The starting design is a helical minibinder of 88 residues, set against a VRR-NUC domain-containing protein, possibly just one domain of it.

Target sequence: MREREIEQKLKKETEKQRGMCFKFLSSVSGVPDRILLLPGGLVIFVELKKEGEKPRKLQEVQMRKIRELGFRVRVVDSEQGIQELMREIEDWKS

Starting design: SLKAAIAAGTAAEGFAQQLAETEEEYKKLKNIEKMGFLIGYKAGSSVVVNIILKVYYEKGLSKKEKLELFIKKLNEELKKNNISFIPQ

Predicted starting complex, target first:
Amino acid sequence: MREREIEQKLKKETEKQRGMCFKFLSSVSGVPDRILLLPGGLVIFVELKKEGEKPRKLQEVQMRKIRELGFRVRVVDSEQGIQELMREIEDWKS
Amino acid sequence: SLKAAIAAGTAAEGFAQQLAETEEEYKKLKNIEKMGFLIGYKAGSSVVVNIILKVYYEKGLSKKEKLELFIKKLNEELKKNNISFIPQ
Repeated sequence: MREREIEQKLKKETEKQRGMCFKFLSSVSGVPDRILLLPGGLVIFVELKKEGEKPRKLQEVQMRKIRELGFRVRVVDSEQGIQELMREIEDWKS
Repeated sequence: SLKAAIAAGTAAEGFAQQLAETEEEYKKLKNIEKMGFLIGYKAGSSVVVNIILKVYYEKGLSKKEKLELFIKKLNEELKKNNISFIPQ
């Protein structure tokens, strides 16, 4: 799948959960480019990639730093990745 | 917690950034981040996220109108929580 197709599907699936997913521009290089919000206050940072594309080294460094601060950070490059993320959201709601 | 407050400020800023279209509106982003942080710290990040989602799903509003509504709701929440904030 192309990145645009993944983005649109992620947005649709998030909205089914009464949340939103939007693009976020940061001045810090390598920071994830999407924020996902769910009712009840869940915040997840998301990096979108084309299917089969891996995060660059700088992106991996920044994501690790953000995770070490205690935030949720996910890389999504497929429909399966979207479904795994939706499952994580359902588990959080439990 | 501080972590949750930082997330709330970031989410508020990111949401407002999606709505802003003019230089005047972009100038407000720093103050919006601070409001989201303060509300998140005092009242909880879920309060900020719920405001964002209420505004996002509000029907019949332009981006400008949603941004104005968002700022209005953030200011109302600051007052409700007795938080002193002076815009920069």

The binder rests helices 1 and 3 on a largely hydrophobic set of target strands and their adjoining loops. Along helix 1, binder Lys3, Ile6 and Ala7 gather around target Phe71, while binder Gln17 and Gln18 hydrogen bond to the target backbone. On helix 3, binder Val49 and Ile52 cover target Leu37, binder Leu53 and Tyr56 meet target Met20, and binder Tyr57 lies against target Arg18.

Every structure here is computed, and so is every verdict on whether an edit helps or harms binding; nothing is measured.

## Round 1: positions 46, 50 and 75

The binder takes Ser46 to Lys, Asn50 to Asp and Asn75 to Arg, and scores above the starting design. Ser46 and Asn50 only graze the target loop around Gly40. Now Lys46 lies against target Gly40 and Gly41, and Asp50 hydrogen bonds to the Gly40 backbone. Position 75 has no lasting target contact either way, so the closer hold on the loop is the likeliest explanation. All three edits carry forward.

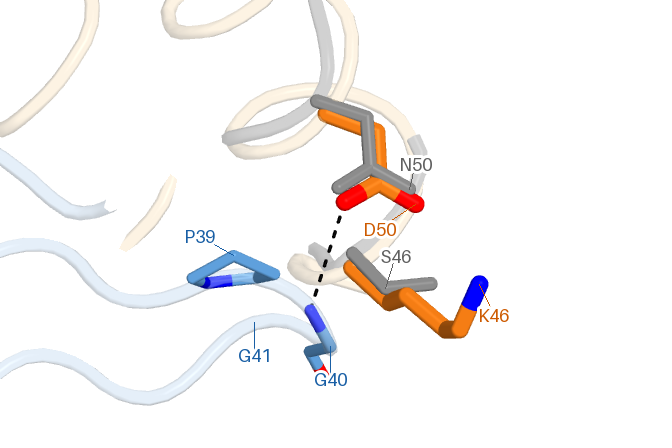
Asn50 to Asp and Ser46 to Lys beside target Pro39, Gly40 and Gly41, with old side chains gray, new ones orange and target residues blue. The close-ups each come from a single predicted structure, whose polar contacts are dashed; some don't hold up in repeat predictions, and the text doesn't count them.

## Round 2: positions 18 and 52

Gln18 to Ser with Ile52 to Asn scores far below the best design so far. Binder Gln18 touches target Phe22 and bonds to the Lys23 backbone, while binder Ile52 covers target Leu37. The variant cannot be placed reliably. Serine may be too short for that bond, and asparagine too polar to partner a leucine.

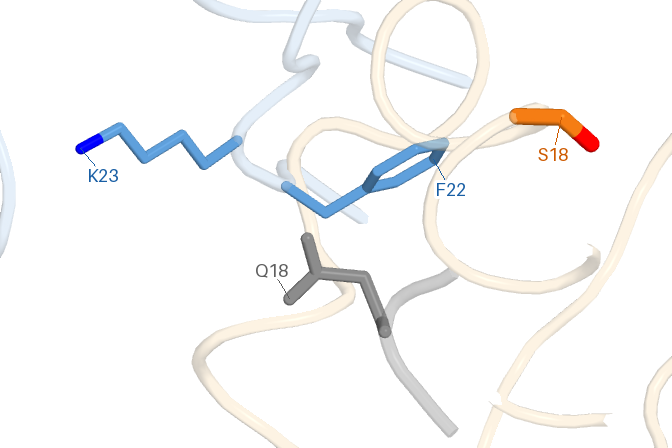
Gln18 to Ser, laid onto the earlier design's pose, near target Phe22 and Lys23.

## Round 3: positions 7 and 53

With Ala7 to Glu and Leu53 to Trp, the design is much less likely to bind, by the model. Binder Ala7 sits against target Phe71, and binder Leu53 nestles among target Gly19, Met20, Leu38 and Pro39. No dependable complex emerges after the edits. Tryptophan may overfill the leucine's space, and glutamate brings charge to a nonpolar patch.

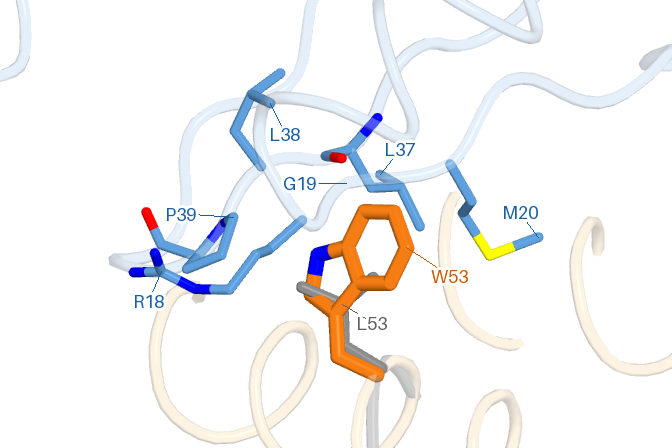
Leu53 to Trp, superimposed on the earlier pose, among target Gly19, Met20, Leu38 and Pro39.

## Round 4: positions 10 and 18

Thr10 to Ile and Gln18 to Asn together score above the best design so far. The partners stay the same: binder Ile10 meets target Phe24 and Phe45, and binder Asn18 keeps target Phe22 and the Lys23 backbone bond. Isoleucine plausibly suits aromatic neighbours better than threonine with its hydroxyl, though the gain could come from either edit. Both are kept.

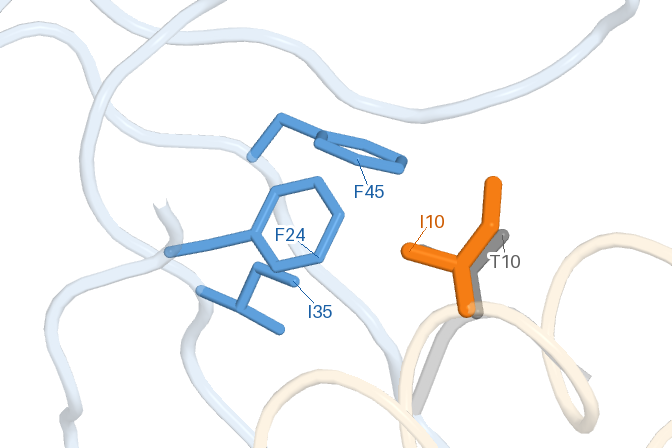
Thr10 to Ile with target Phe24, Ile35 and Phe45.

## Round 5: positions 3 and 50

The edits are Lys3 to Leu and Asp50 to Phe, and the result scores far below the round 4 design. In that design, binder Lys3 and Asp50 hydrogen bond to the backbones of target Gly70 and Gly40, respectively. Leu3 adds contact with target Leu69 but loses its bond, and Phe50 finds no stable partner. These loops appear to favor polar anchors over extra hydrophobic surface.

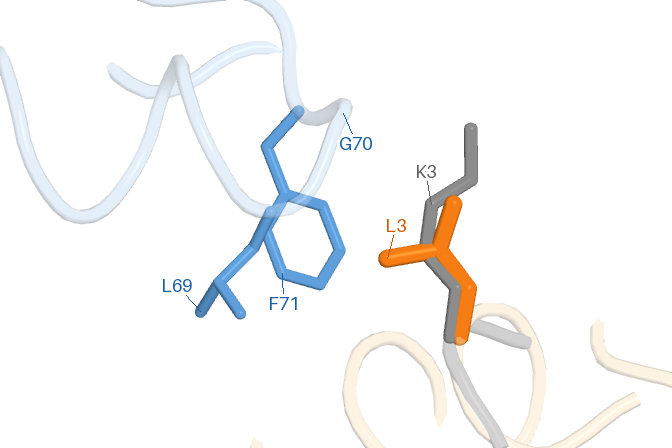
Lys3 to Leu next to target Leu69, Gly70 and Phe71.

## Round 6: positions 18 and 46

Returning Asn18 to Gln while changing Lys46 to Glu makes binding less likely, by the model. Binder Gln18 has the same contacts as Asn18, whereas Glu46 keeps target Gly40 but loses Gly41. The reduced loop contact may be the cost, although a preference for asparagine at 18 would also fit both this round and round 4.

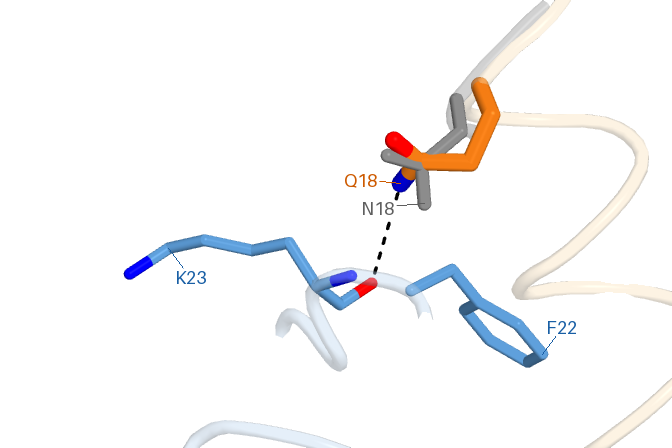
Asn18 to Gln beside target Phe22 and Lys23.

## Round 7: positions 7, 11 and 57

Ala7 to Glu, Ala11 to Met and Tyr57 to Phe score below the best design so far. Binder Glu7 and Met11 keep their partners and also reach target Val43. Phe57 still lies on target Arg18 but, lacking a hydroxyl, drops the bond to the Gly19 backbone. The bonds from binder Lys3 and Asp50 vanish too, and these losses seem to outweigh the added packing.

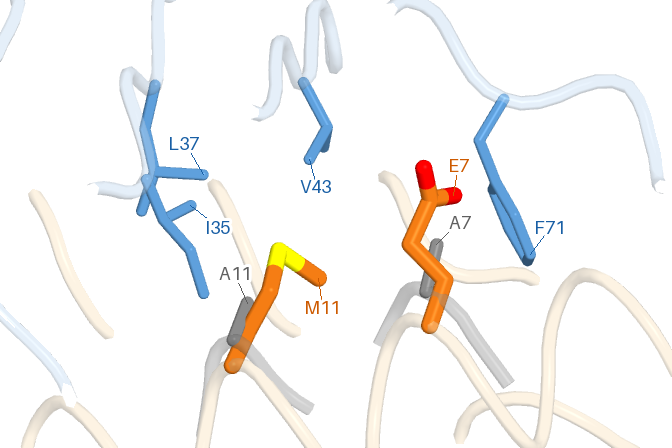
Ala11 to Met and Ala7 to Glu with target Ile35, Leu37, Val43 and Phe71.

## Round 8: positions 49 and 53

A variant with Val49 to Tyr and Leu53 to Tyr scores far below the best design so far. Binder Val49 normally fits against target Leu37 and Gly41, one helical turn from Leu53. The model finds no convincing arrangement for the variant, perhaps because two large rings hold helix 3 away from the target.

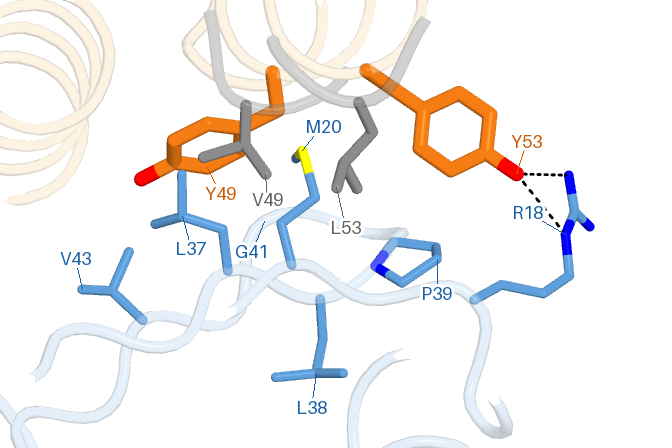
Leu53 to Tyr and Val49 to Tyr near target Met20, Leu37, Pro39 and Gly41.

## Round 9: positions 6, 49 and 53

Ile6 to Tyr, Val49 to Ala and Leu53 to Glu leave the design far less likely to bind, by the model. All three original residues make nonpolar contacts, and without them the binder's placement is uncertain. Alanine may leave target Leu37 poorly covered, and burying glutamate beside target Met20 should be costly. The tyrosine's share is unknown.

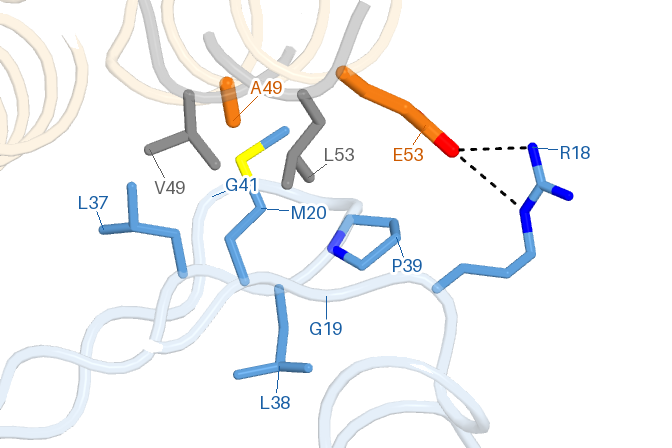
Leu53 to Glu and Val49 to Ala with target Met20, Leu37, Leu38 and Pro39.

## Round 10: positions 7, 11 and 57

This round combines Ala7 to Phe, Ala11 to Arg and Tyr57 to Trp, and scores far below the best design so far. The binder's alanines face target Phe71 and Leu37, where bulky replacements may crowd the interface. Tryptophan also lacks the hydroxyl that tyrosine offers target Gly19. These remain guesses, since the new contacts cannot be read with confidence.

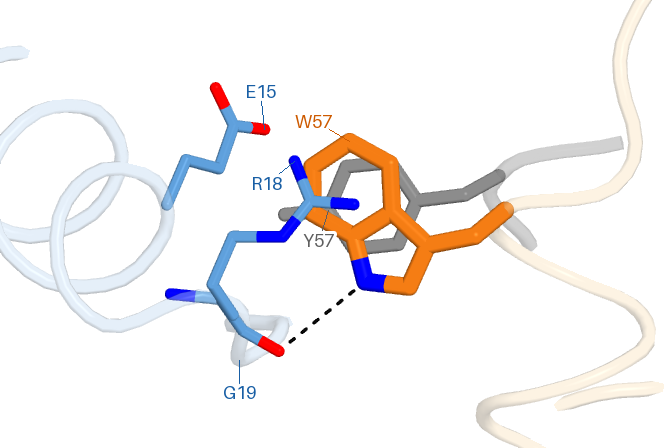
Tyr57 to Trp beside target Glu15, Arg18 and Gly19.

## Round 11: positions 6 and 57

After Ile6 to Trp and Tyr57 to Thr, the model rates binding as much less likely. It gives no trustworthy position for the binder. Threonine is probably too short to reach target Arg18 and Gly19 as Tyr57 does, and tryptophan may not fit where Ile6 meets target Phe71.

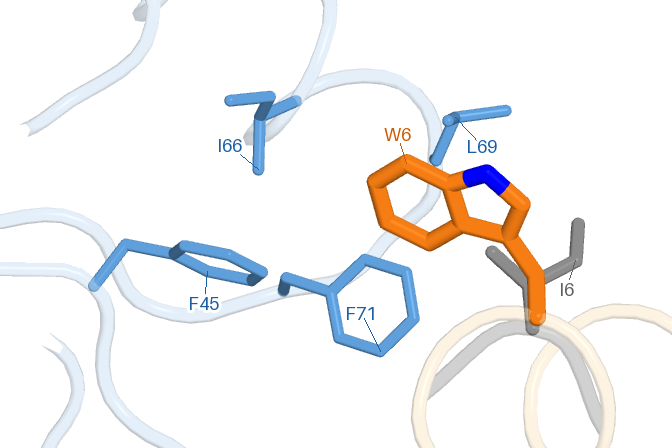
Ile6 to Trp among target Phe45, Ile66, Leu69 and Phe71.

## Round 12: positions 13, 17 and 18

Glu13 to Val, Gln17 to Ile and Asn18 to Trp score far below the best design so far. Binder Glu13 only brushes target Phe24, but Gln17 and Asn18 bond to the backbones of target Leu25 and Lys23. Afterwards both bonds are gone, and of the three new residues only Trp18 keeps a partner, target Phe22. This stretch of target backbone seems to need polar side chains.

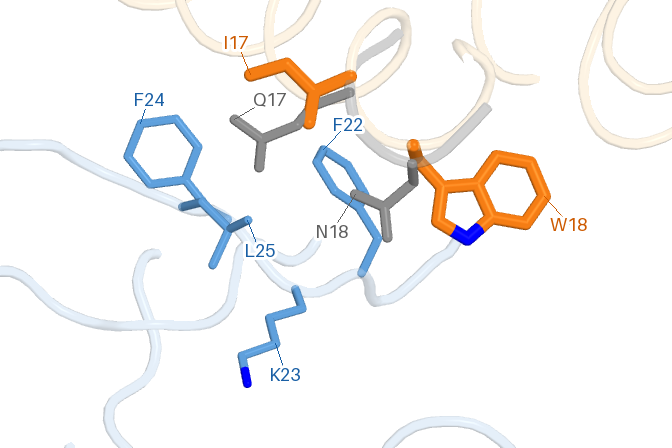
Gln17 to Ile and Asn18 to Trp along target Phe22, Lys23, Phe24 and Leu25.

## Round 13: positions 49 and 56

Pairing Val49 to Gln with Tyr56 to Ser gives a design far less likely to bind, by the model. Binder Tyr56 both covers target Met20 and hydrogen bonds to target Glu15, a reach serine is unlikely to match. Glutamine would also put a polar group by target Leu37. Either could explain why the variant has no clear placement.

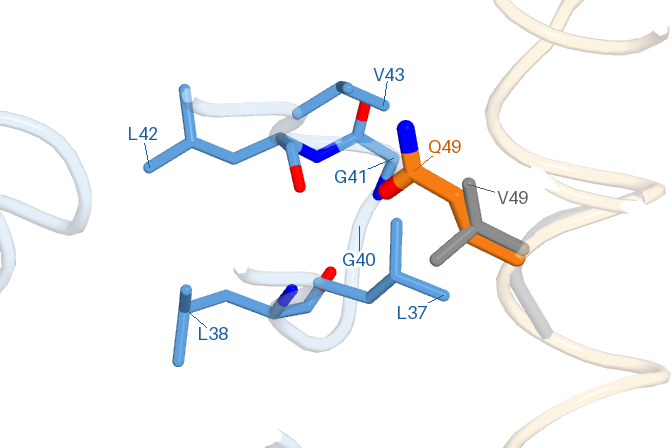
Val49 to Gln, laid onto the earlier pose, near target Leu37, Gly41 and Val43.

## Round 14: positions 6, 11 and 18

With Ile6 to Met, Ala11 to Ser and Asn18 to Glu, the variant scores below the best design so far. Binder Met6 only skims target Phe71, where isoleucine packs, while Ser11 keeps target Leu37. Glu18 stays on target Phe22 but loses the Lys23 bond, possibly because a carboxylate cannot donate a hydrogen bond as an amide can. Binder Gln17 also loses its bond to target Leu25.

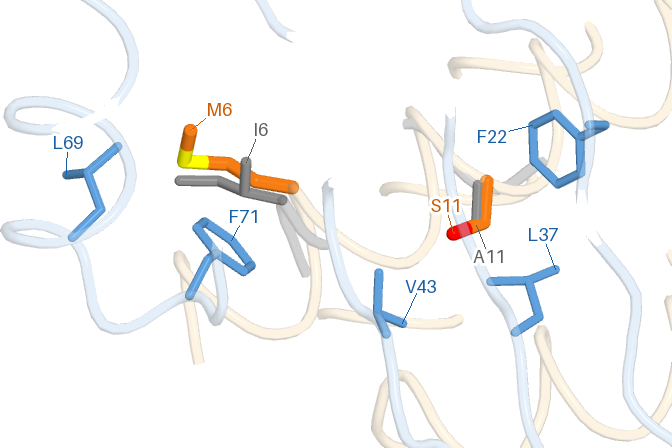
Ala11 to Ser and Ile6 to Met with target Phe22, Leu37, Leu69 and Phe71.

## Round 15: positions 43 and 45

Ala43 to Pro with Ser45 to Lys scores above the best design so far, which dates from round 4. Binder Ser45 hardly reaches target Gly41, whereas Lys45 bonds to its backbone and lies along target Val43. Position 43 makes no regular target contact in either form, though proline may stiffen the loop before helix 3. Either edit could supply the gain, which comes even as binder Ile10 loses target Phe24. Both carry forward.

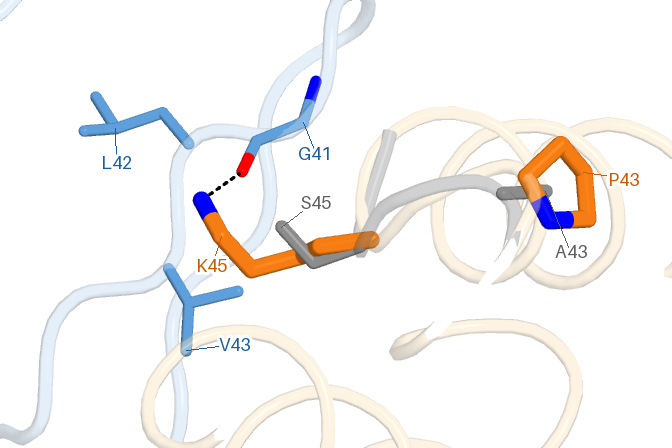
Ser45 to Lys and Ala43 to Pro with target Gly41, Leu42 and Val43.

## Round 16: positions 7 and 11

Ala7 to Lys and Ala11 to Lys score far below the round 15 design. There, binder Ala7 meets target Phe71, and Ala11 lightly touches target Phe22, Ile35 and Leu37. The variant has no credible docked position, and long, charged side chains are probably a poor match for this close, nonpolar surface.

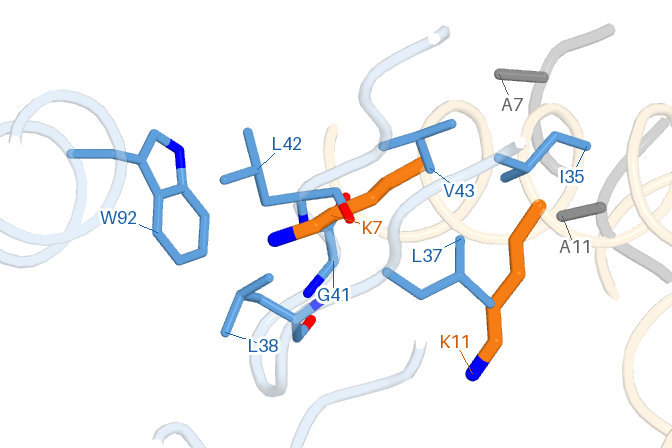
Ala11 to Lys and Ala7 to Lys, superimposed on the earlier pose, near target Ile35, Leu37 and Val43.

## Round 17: positions 10 and 53

Changing Ile10 to Trp and Leu53 to Ala makes binding much less likely, by the model. The resulting complex is too uncertain to inspect. Tryptophan may be too large where binder Ile10 meets target Phe45, while alanine would leave much of the leucine's space by target Met20 and Pro39 empty.

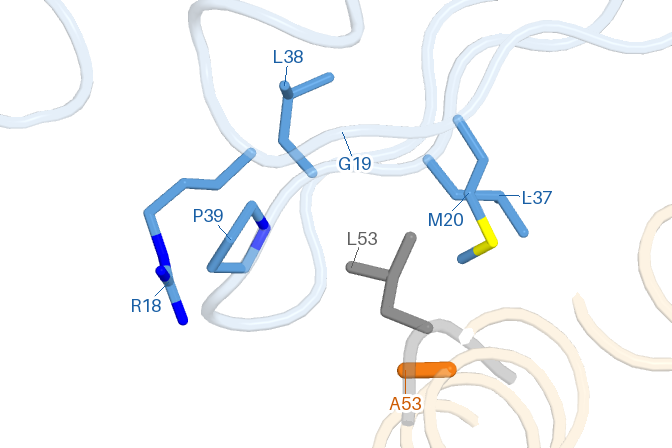
Leu53 to Ala among target Gly19, Met20, Leu38 and Pro39.

## Round 18: positions 15 and 56

Phe15 to Met plus Tyr56 to Val scores far below the best design so far. Both binder rings lie against target Met20, with Phe15 also meeting target Phe22 and Tyr56 bonding to target Glu15. The model cannot seat the variant with confidence, plausibly because it gives up both the aromatic surface and the hydroxyl.

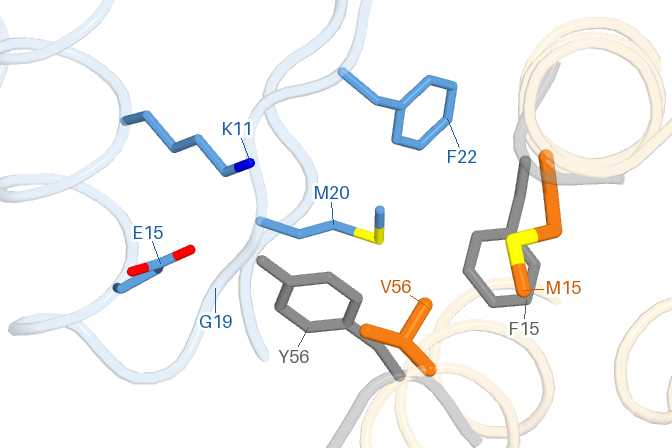
Tyr56 to Val and Phe15 to Met beside target Glu15, Met20 and Phe22.

## The resulting design

The best design overall comes from round 15 and scores far above the start, with a confidently predicted interface. It carries Thr10 to Ile, Gln18 to Asn, Ala43 to Pro, Ser45 to Lys, Ser46 to Lys, Asn50 to Asp and Asn75 to Arg.

Final design: SLKAAIAAGIAAEGFAQNLAETEEEYKKLKNIEKMGFLIGYKPGKKVVVDIILKVYYEKGLSKKEKLELFIKKLREELKKNNISFIPQ

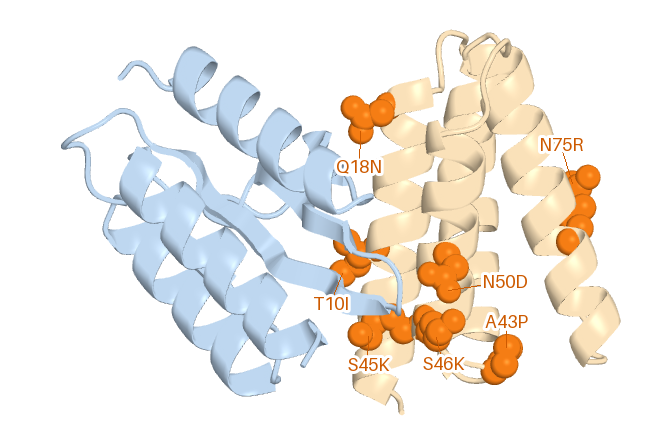
The whole final complex, with the target pale blue, the binder pale orange and side chains that differ from the start as orange spheres.

## What this target wants

Because every round combines edits, preferences at single positions are inferences. At the centre, the predictions favor medium-sized aliphatic side chains: binder Ile6 on target Phe71, Ile10 on target Phe45, Val49 and Ile52 on target Leu37, and Leu53 by target Met20 and Pro39. They favor small residues at binder positions 7 and 11, an aromatic ring at 15, and tyrosines at 56 and 57, which both pack and hydrogen bond.

Around that centre, they favor polar side chains that reach the target backbone. Amides at binder positions 17 and 18 serve target Leu25 and Lys23. Binder Lys45, Lys46 and Asp50 engage the target's Gly40 and Gly41 loop, whose lack of side chains leaves its backbone accessible.

The predictions argue against bulky or charged residues at binder positions 7 and 11, large shifts in size or polarity at 49, 52 and 53, and removing the rings at 15, 56 and 57. They also disfavor trading hydrogen bonds at the rim for more hydrophobic bulk.